Recognition of an ESAT-6-like protein by a helical minibinder

The site on this ESAT-6-like protein from Mycobacteriaceae is long, largely helical and chemically mixed. Aliphatic and aromatic side chains lie among charged and polar ones, so a partner must cover the greasy surface without stripping water from polar groups it cannot satisfy. The partner here is an 89-residue minibinder. All structures and binding effects described below are computed predictions, and none has been measured.

Target sequence: MGKTRIDVAGVQGVAGEFDSIAGELQKAIEQLRGLSFGGASAGRWHTAKGDAVMSGLREVVTHLEDWYRTNAVIAEQLRATAQRYAETEAKSTEQVTRVYG

Starting binder sequence: DDDDDDDEEEEKKEEKALELLEELEAFLEKFDAGQIITREAKKAAKEGKLDALKILAKISKLILKEILEILADIIKVFFDDDDDDDDKS

Predicted structure:
């Protein structure tokens, strides 16, 4: 293993952290969507304040979706960077394997 | 005018709605913090600052944990009925 200017394993670890964050956000979004904001709860919240609550919950879902997408993009970018450097190292290892194989 | 006890039930629904509105405000404050941290993470990723990214990921996880707790509370208040579970153990 040669010295590298970029810590590939560290980049992969951080990408995994952001991927984990995106995964938790996705679970929360699915759970909130399962509540069916217009379904079983509509009759309970038919007041002026109930309308504000339902509107706020829809905004929460929209905010979580945006946060999910941003974290997923960060993780994808970091993972692609780490994979590009890992491919460079694999080509060097493949050359060594070809000599021994 | 012979109004029944529906006004007291309406007041309880209003109190629940106020609790949910408070939770939604708490969510928005934490979400705003999460957006700032995520914006910094995107900048750090472009600059290749791995140490900064590690710190920003830890901060994002802490904020996410608080947001998930707020969401859990919202879900509990949203479905707070007097119905018992029939789960026998």
């Amino acid at each position: 293993m040669g010295k590298t200017r970029i810590d590939v394993a560290g980049v992969q670890g951080v990408a995994g952290e952001f991927d984990s964050i995106a995964g938790e956000l996705q679970k929360a979004i699915e759970q909130l969507r399962g509540l069916s904001f217009g379904g079983a709860s509509a009759g309970r919240w038919h007041t002026a304040k109930g309308d504000a609550v339902m509107s706020g919950l829809r905004e929460v879902v929209t905010h979580l979706e945006d946060w999910y997408r941003t974290n997923a993009v960060i993780a994808e970018q970091l993972r692609a960077t780490a994979q590009r450097y890992a491919e460079t190292e694999a080509k060097s290892t493949e050359q060594v394997t070809r000599v021994y194989g | 005018d012979d109004d029944d006890d529906d006004d007291e039930e309406e007041e309880k629904k209003e109190e629940k709605a106020l609790e949910l509105l408070e939770e939604l405000e708490a969510f928005l404050e934490k979400f705003d913090a999460g957006q700032i941290i995520t914006r910094e993470a995107k900048k750090a990723a472009k600059e290749g600052k791995l140490d900064a990214l590690k710190i920003l990921a830890k901060i994002s996880k802490l904020i996410l944990k608080e947001i998930l707790e707020i969401l859990a509370d919202i879900i509990k208040v949203f479905f707070d009925d007097d119905d018992d579970d029939d789960d026998k153990s």

At the outset, binder helix 1 runs from target W45 and K49 past V53, V60 and W67 to I74. Binder helix 2 returns along target V11, F18, I21 and L32 to L35. Salt bridges join binder E14, K61 and D81 to target K49, E17 and R44, respectively. Each design modifies the running best, initially this starting binder, and every substitution is in the binder.

1. Carrying A17Y + I75V, the complex is predicted to be about as stable as the running best. Tyrosine at binder position 17 rests against target K49 as alanine did, while the shorter valine in helix 2 meets target L35 instead of Q31. Binder L18, L21 and L24 each give up some packing, and the pair is not kept.

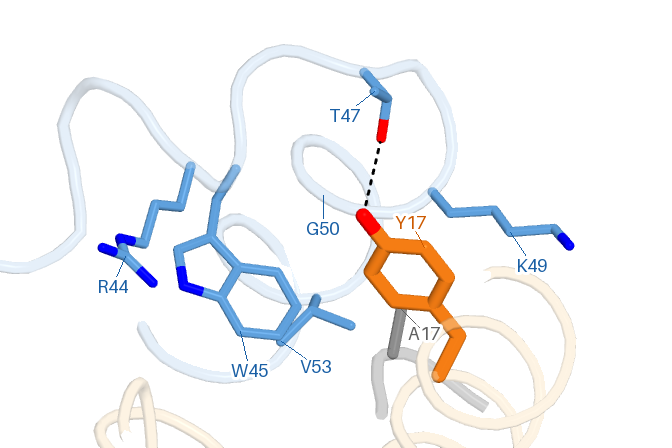
A17Y beside target W45, K49 and V53, with the old side chain gray, the new one orange and target residues blue. Each close-up shows one of several predicted models, with close polar atoms joined by dashes; the discussion ignores those that don't recur across predictions.

2. The E14D + F78Y variant is expected to roughly keep the affinity of the running best. The shorter aspartate loses the salt bridge to target K49. Tyrosine preserves the aromatic packing against target W45, M54 and L57, exchanging L35 and S41 for A40. The bridge therefore seems dispensable in this setting, but neither substitution is retained.

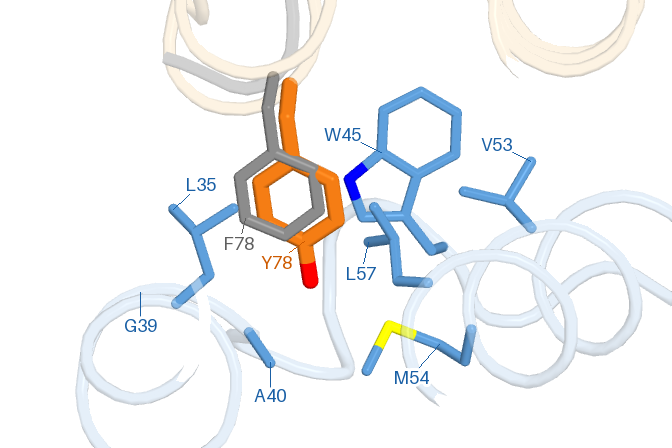
F78Y among target L35, A40, W45, M54 and L57.

3. Should F27Y + A41I be adopted, the target is predicted to be held more weakly. Binder F27 lay against target V60, H63 and L64, whereas tyrosine finds no lasting partner, perhaps because its hydroxyl is costly to bury. Isoleucine adds target I74 to the existing contact with F18. The binder also shifts on the target, and either substitution could be responsible.

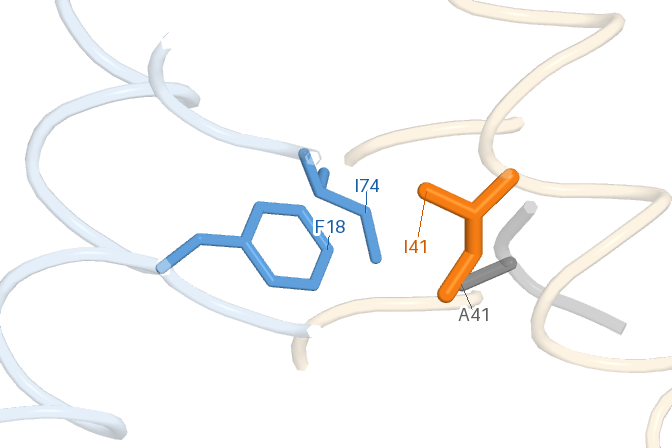
A41I with target F18 and I74.

4. Once K16F + L24S is introduced, predicted binding becomes much weaker. Binder K16 had leaned on target W45, and binder L24 on target G56 and L57; neither replacement stays in contact. Serine probably cannot fill the space over a glycine as leucine does, although the loss at position 16 may also matter.

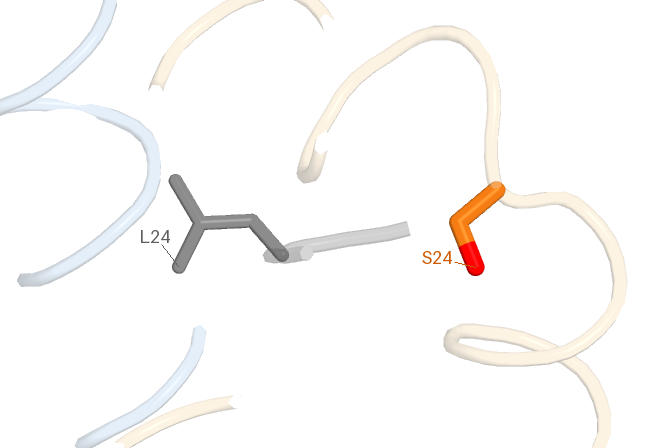
L24S, with the old binder laid onto the new pose and no target residue near enough to draw.

5. Carrying G34K + L50A, the modelled complex appears far less stable than the running best. Lysine gains packing on target W67, but alanine largely vacates the patch of target G10, V11 and V14 that leucine covered. Helix 1 also rearranges its contacts around target R44 and K49. Lost nonpolar cover and the bulk of lysine are both plausible causes.

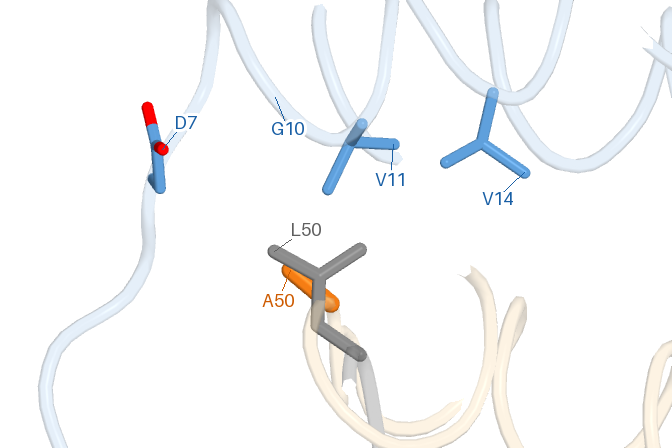
L50A near target D7, G10, V11 and V14.

6. The K13Q + L24S variant is predicted to lose affinity. Glutamine forms a hydrogen bond to the backbone of target R44, but serine leaves target G56 and L57 and only grazes V60. Neighbouring binder L21 loses its hold on target A52 and V53. A second setback involving L24S suggests that this position needs nonpolar bulk.

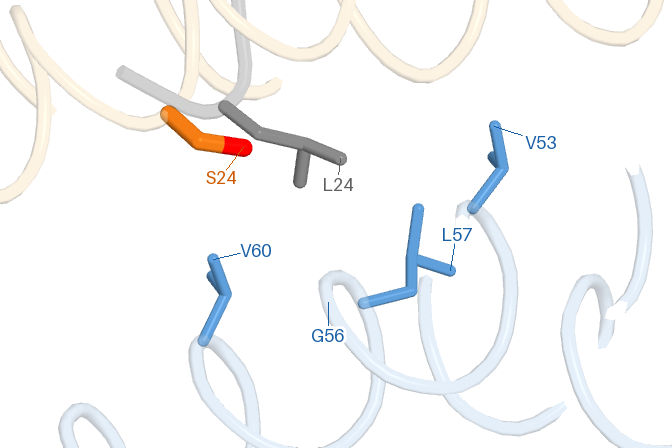
L24S facing target V53, G56, L57 and V60.

7. Should A45Y + L64Y be adopted, the target is expected to be held much more weakly. Binder Y45 reaches target L78, while binder Y64 hydrogen-bonds to the backbone of target E24 but loses leucine's contact with target I21. Packing also slips at binder L50 and K61. One or both rings may be too large for the helices to lie closely together.

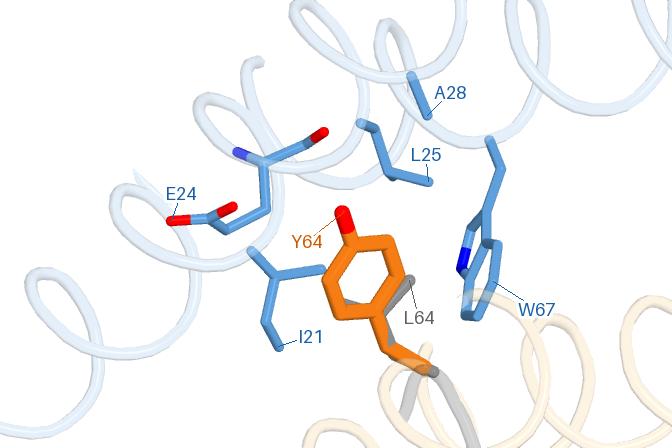
L64Y among target I21, E24, L25 and W67.

8. Once L53I + F78H is introduced, the minibinder becomes a weaker predicted binder. Isoleucine retains target F18 and L78 and adds V14. Histidine merely brushes target W45, abandoning the pocket that also includes L35, S41, M54 and L57. Since tyrosine was tolerated here, the smaller, more polar imidazole is the likelier cause.

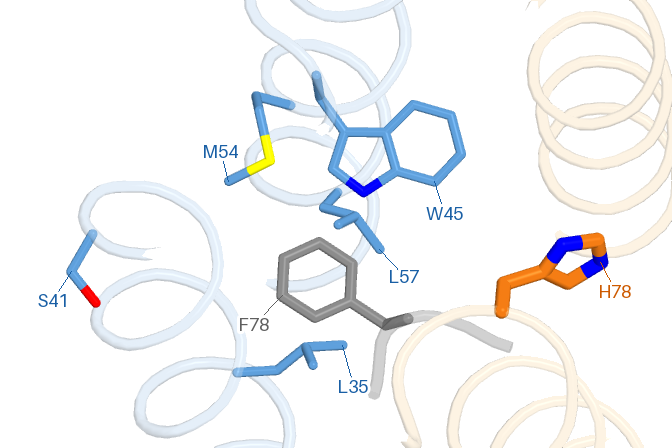
F78H with target L35, S41, W45, M54 and L57.

9. Carrying L24R + A41S, the complex is computed to be far less stable than the running best. Serine still meets target F18, but arginine makes no persistent contact, and helix 1 loses interactions with target W45 and K49. A charge seems ill suited to the nonpolar surface around target G56 and L57, though serine may add its own penalty.

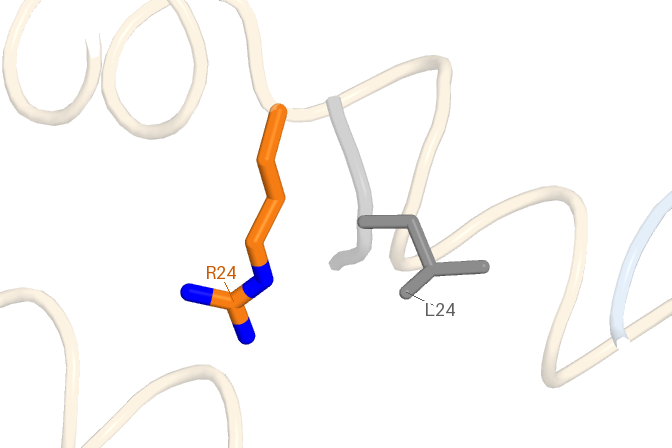
L24R, with the old binder superposed on the new pose and no target residue close enough to show.

10. The F31L + D82G variant is predicted to gain affinity. Leucine keeps target H63 and W67 and also engages V60 and L64. Nearby, binder L28 settles against target E59 and V60, and binder F27 trades target H63 for L32. Loop position 82 has no lasting contact before or after, so better seating of helix 1 is the likelier explanation, though unproven. Both substitutions enter the running best.

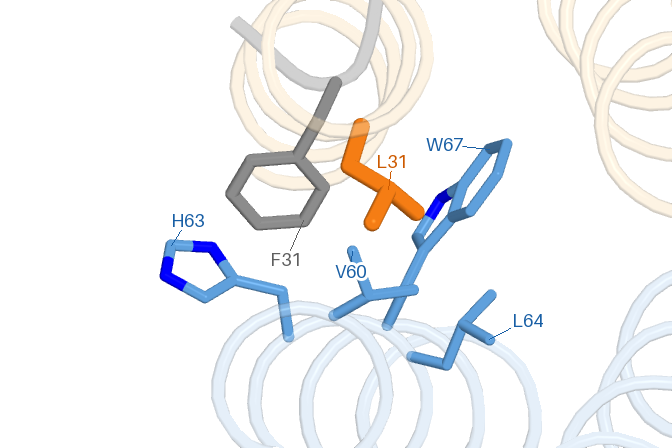
F31L against target V60, H63, L64 and W67.

11. Should E47D + A57P be adopted, the target is predicted to be held about equally tightly. Binder position 47 stays out of the interface. Proline touches target E17 as well as F18, while binder L50 lifts away from target G10, V11 and V14. The contacts do not explain why this loss, or a proline within a helix, is tolerated. The pair is left behind.

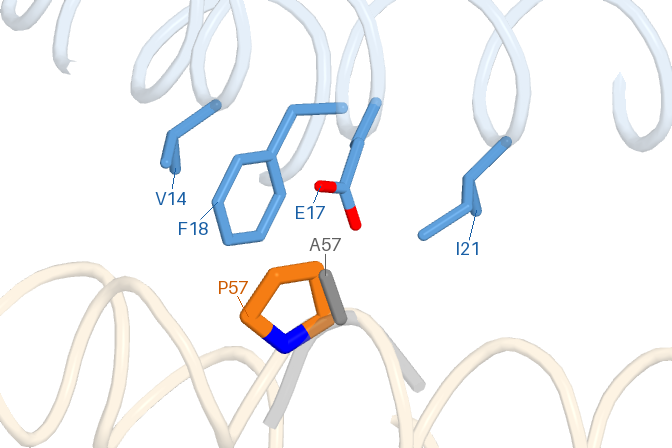
A57P near target V14, E17, F18 and I21.

12. Once A45I + K54R is introduced, predicted binding becomes tighter. Isoleucine spans target I74 and L78, where alanine reached only L78. Arginine gives up lysine's packing on target V14 and just skims the surface. Binder Q35 gains hydrogen bonds to target T70 and the D66 backbone. The added aliphatic packing plausibly helps, but is not tested alone. This design becomes the running best.

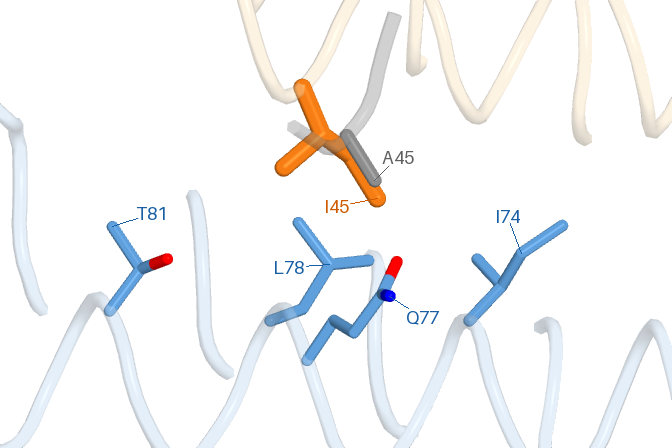
A45I beside target I74, Q77, L78 and T81.

13. Carrying L53V + D85F, the modelled complex appears about as stable as the running best. Valine nestles against target F18 and L78, which binder L53 now only grazes, and the loop phenylalanine finds no regular partner. Gains at binder I45 and R54 may be offset by losses at Q35 and L50. Neither substitution is kept.

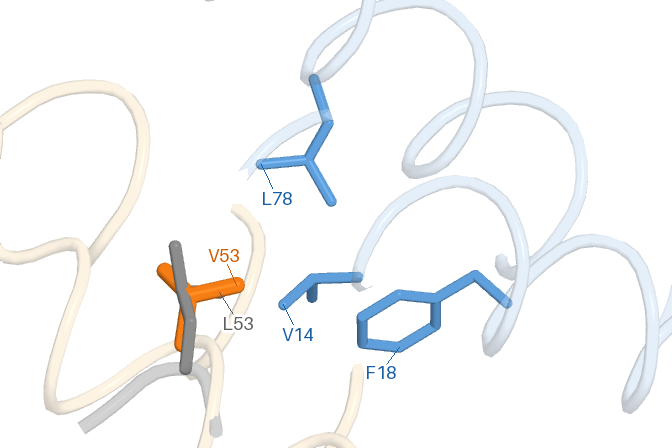
L53V with target V14, F18 and L78.

14. The D84T + D85F variant is expected to keep roughly the affinity of the running best. Both positions lie in the binder's acidic tail and engage the target neither before nor after. Binder D81 gains a salt bridge to target R44, while binder Q35 loses its bond to the target D66 backbone. The running best stands.

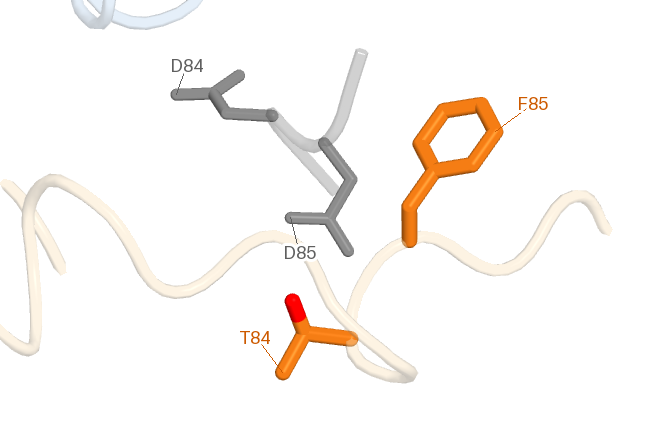
D84T + D85F, with the old binder laid onto the new pose and no target residue within drawing range.

15. Should S60R + K61H be adopted, the target is predicted to be held far more weakly. Histidine retains target I21 but forfeits the salt bridge to E17. Arginine extends toward target T70, N71 and I74 without packing firmly, and the backbone of binder G34 loses its hydrogen bond to target W67. Crowding by an unpaired charge may compound the lost ion pair.

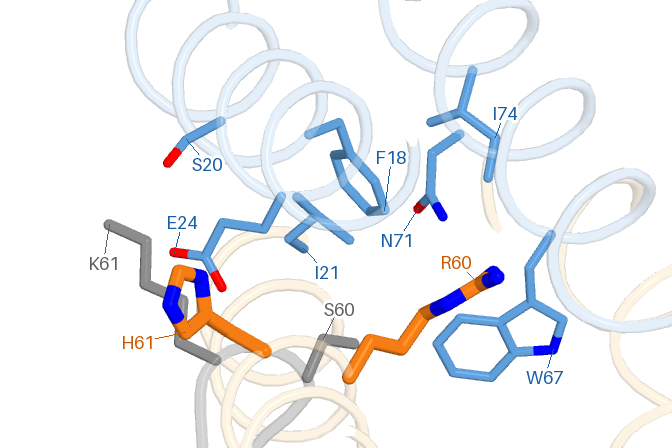
S60R + K61H among target F18, I21, W67, N71 and I74.

16. Once A41I + D85F is introduced, computed binding becomes weaker. Isoleucine again touches target F18 and I74, and the tail phenylalanine remains unengaged. Binder G34 and Q35 lose hydrogen bonds to target W67 and D66, respectively. Because D85F was tolerated in designs 13 and 14, suspicion falls on A41I, whose branched side chain may prop the helices apart.

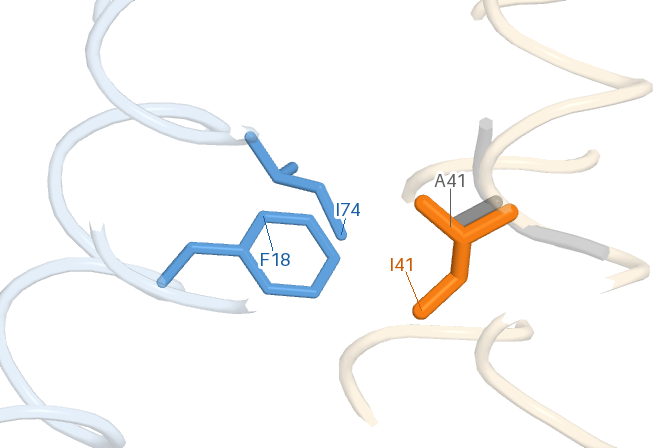
A41I next to target F18 and I74.

17. Carrying L53A + K61Y, the complex is predicted to be less stable than the running best. Alanine scarcely reaches target F18, while tyrosine keeps target I21 but cannot form the salt bridge to E17. Binder Q35 also loses its hydrogen bonds. Together with design 15, this suggests a role for the charge of binder K61, although neither design isolates it.

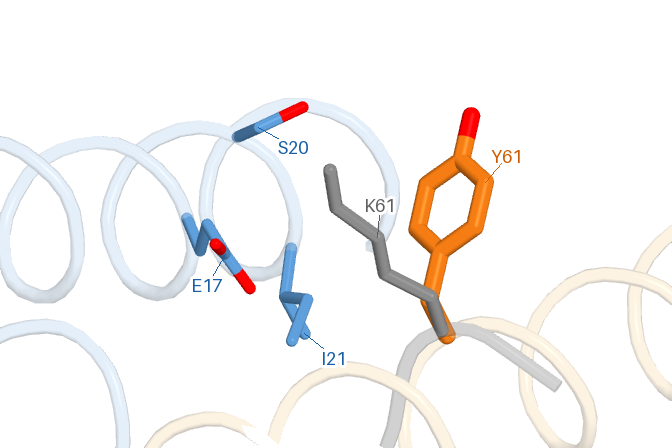
K61Y near target E17, S20 and I21.

18. The L50M + D86E variant is predicted to have about the affinity of the running best. Methionine holds target V11 but releases D7 and G10, while binder L53 closes onto target V14, F18 and L78, perhaps in compensation. Tail position 86 remains outside the interface. The pair is not carried forward.

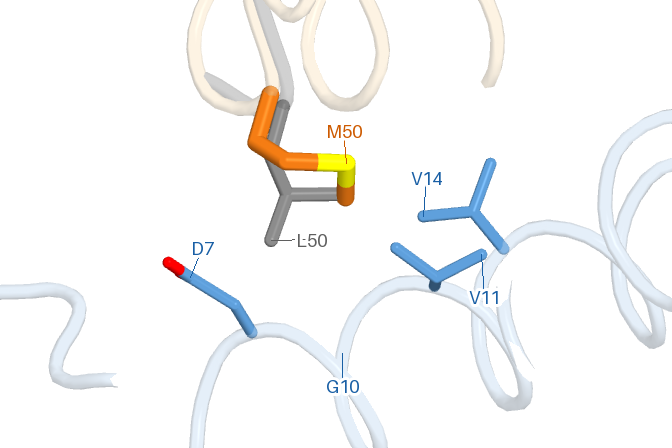
L50M beside target D7, G10, V11 and V14.

19. Should L24M + S60D be adopted, the target is expected to be held more weakly. Methionine preserves leucine's contacts with target V53, G56, L57 and V60. Aspartate presses against target I21 and hydrogen-bonds to W67, while binder Q35 and T38 lose their hydrogen bonds. Placing a carboxylate in this nonpolar neighbourhood probably costs more than its new bond returns.

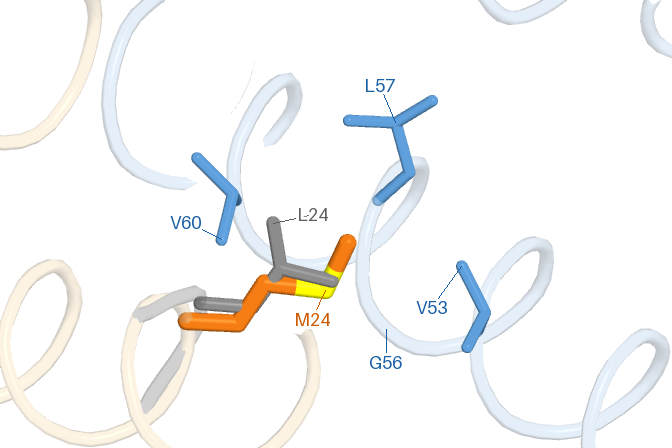
L24M against target V53, G56, L57 and V60.

The best design overall is design 12, which carries F31L + A45I + K54R + D82G. It is predicted to bind better than the starting binder, and its interface is modelled with confidence.

Final binder sequence: DDDDDDDEEEEKKEEKALELLEELEAFLEKLDAGQIITREAKKAIKEGKLDALRILAKISKLILKEILEILADIIKVFFDDGDDDDDKS

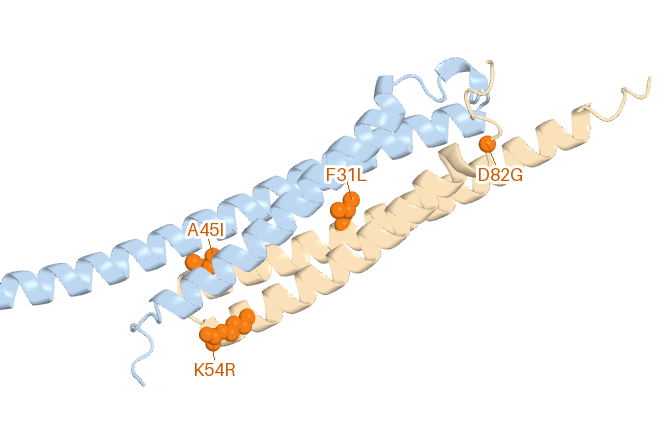
The whole final complex, with the target pale blue, the binder pale orange and side chains that differ from the start as orange spheres.

For this target, the predictions favor a continuous nonpolar face with closely matched side-chain sizes, though paired substitutions make each preference an inference. On helix 1, binder L20, L21, L24, F27, L28 and L31 cover the target from W45 to W67. The favored pattern has leucine at binder positions 24 and 31, a small alanine at 41 against target F18, and isoleucine at 45 against target I74 and L78. On helix 2, it has leucine or methionine at 50, leucine at 64, and phenylalanine or tyrosine at 78 near target L57.

Polar contacts complete the face: binder G34, Q35 and T38 hydrogen-bond around target D66, W67 and T70, and binder K61 pairs with target E17 beside a small, neutral residue at binder position 60. Binder tail positions 84 to 86 seem to matter little. The predictions disfavor designs that put serine or arginine at binder position 24, tyrosine at 27 or 64, extra bulk at 41, a charge at 60 or histidine at 78, as well as those that trim L50 to alanine or remove the charge of K61.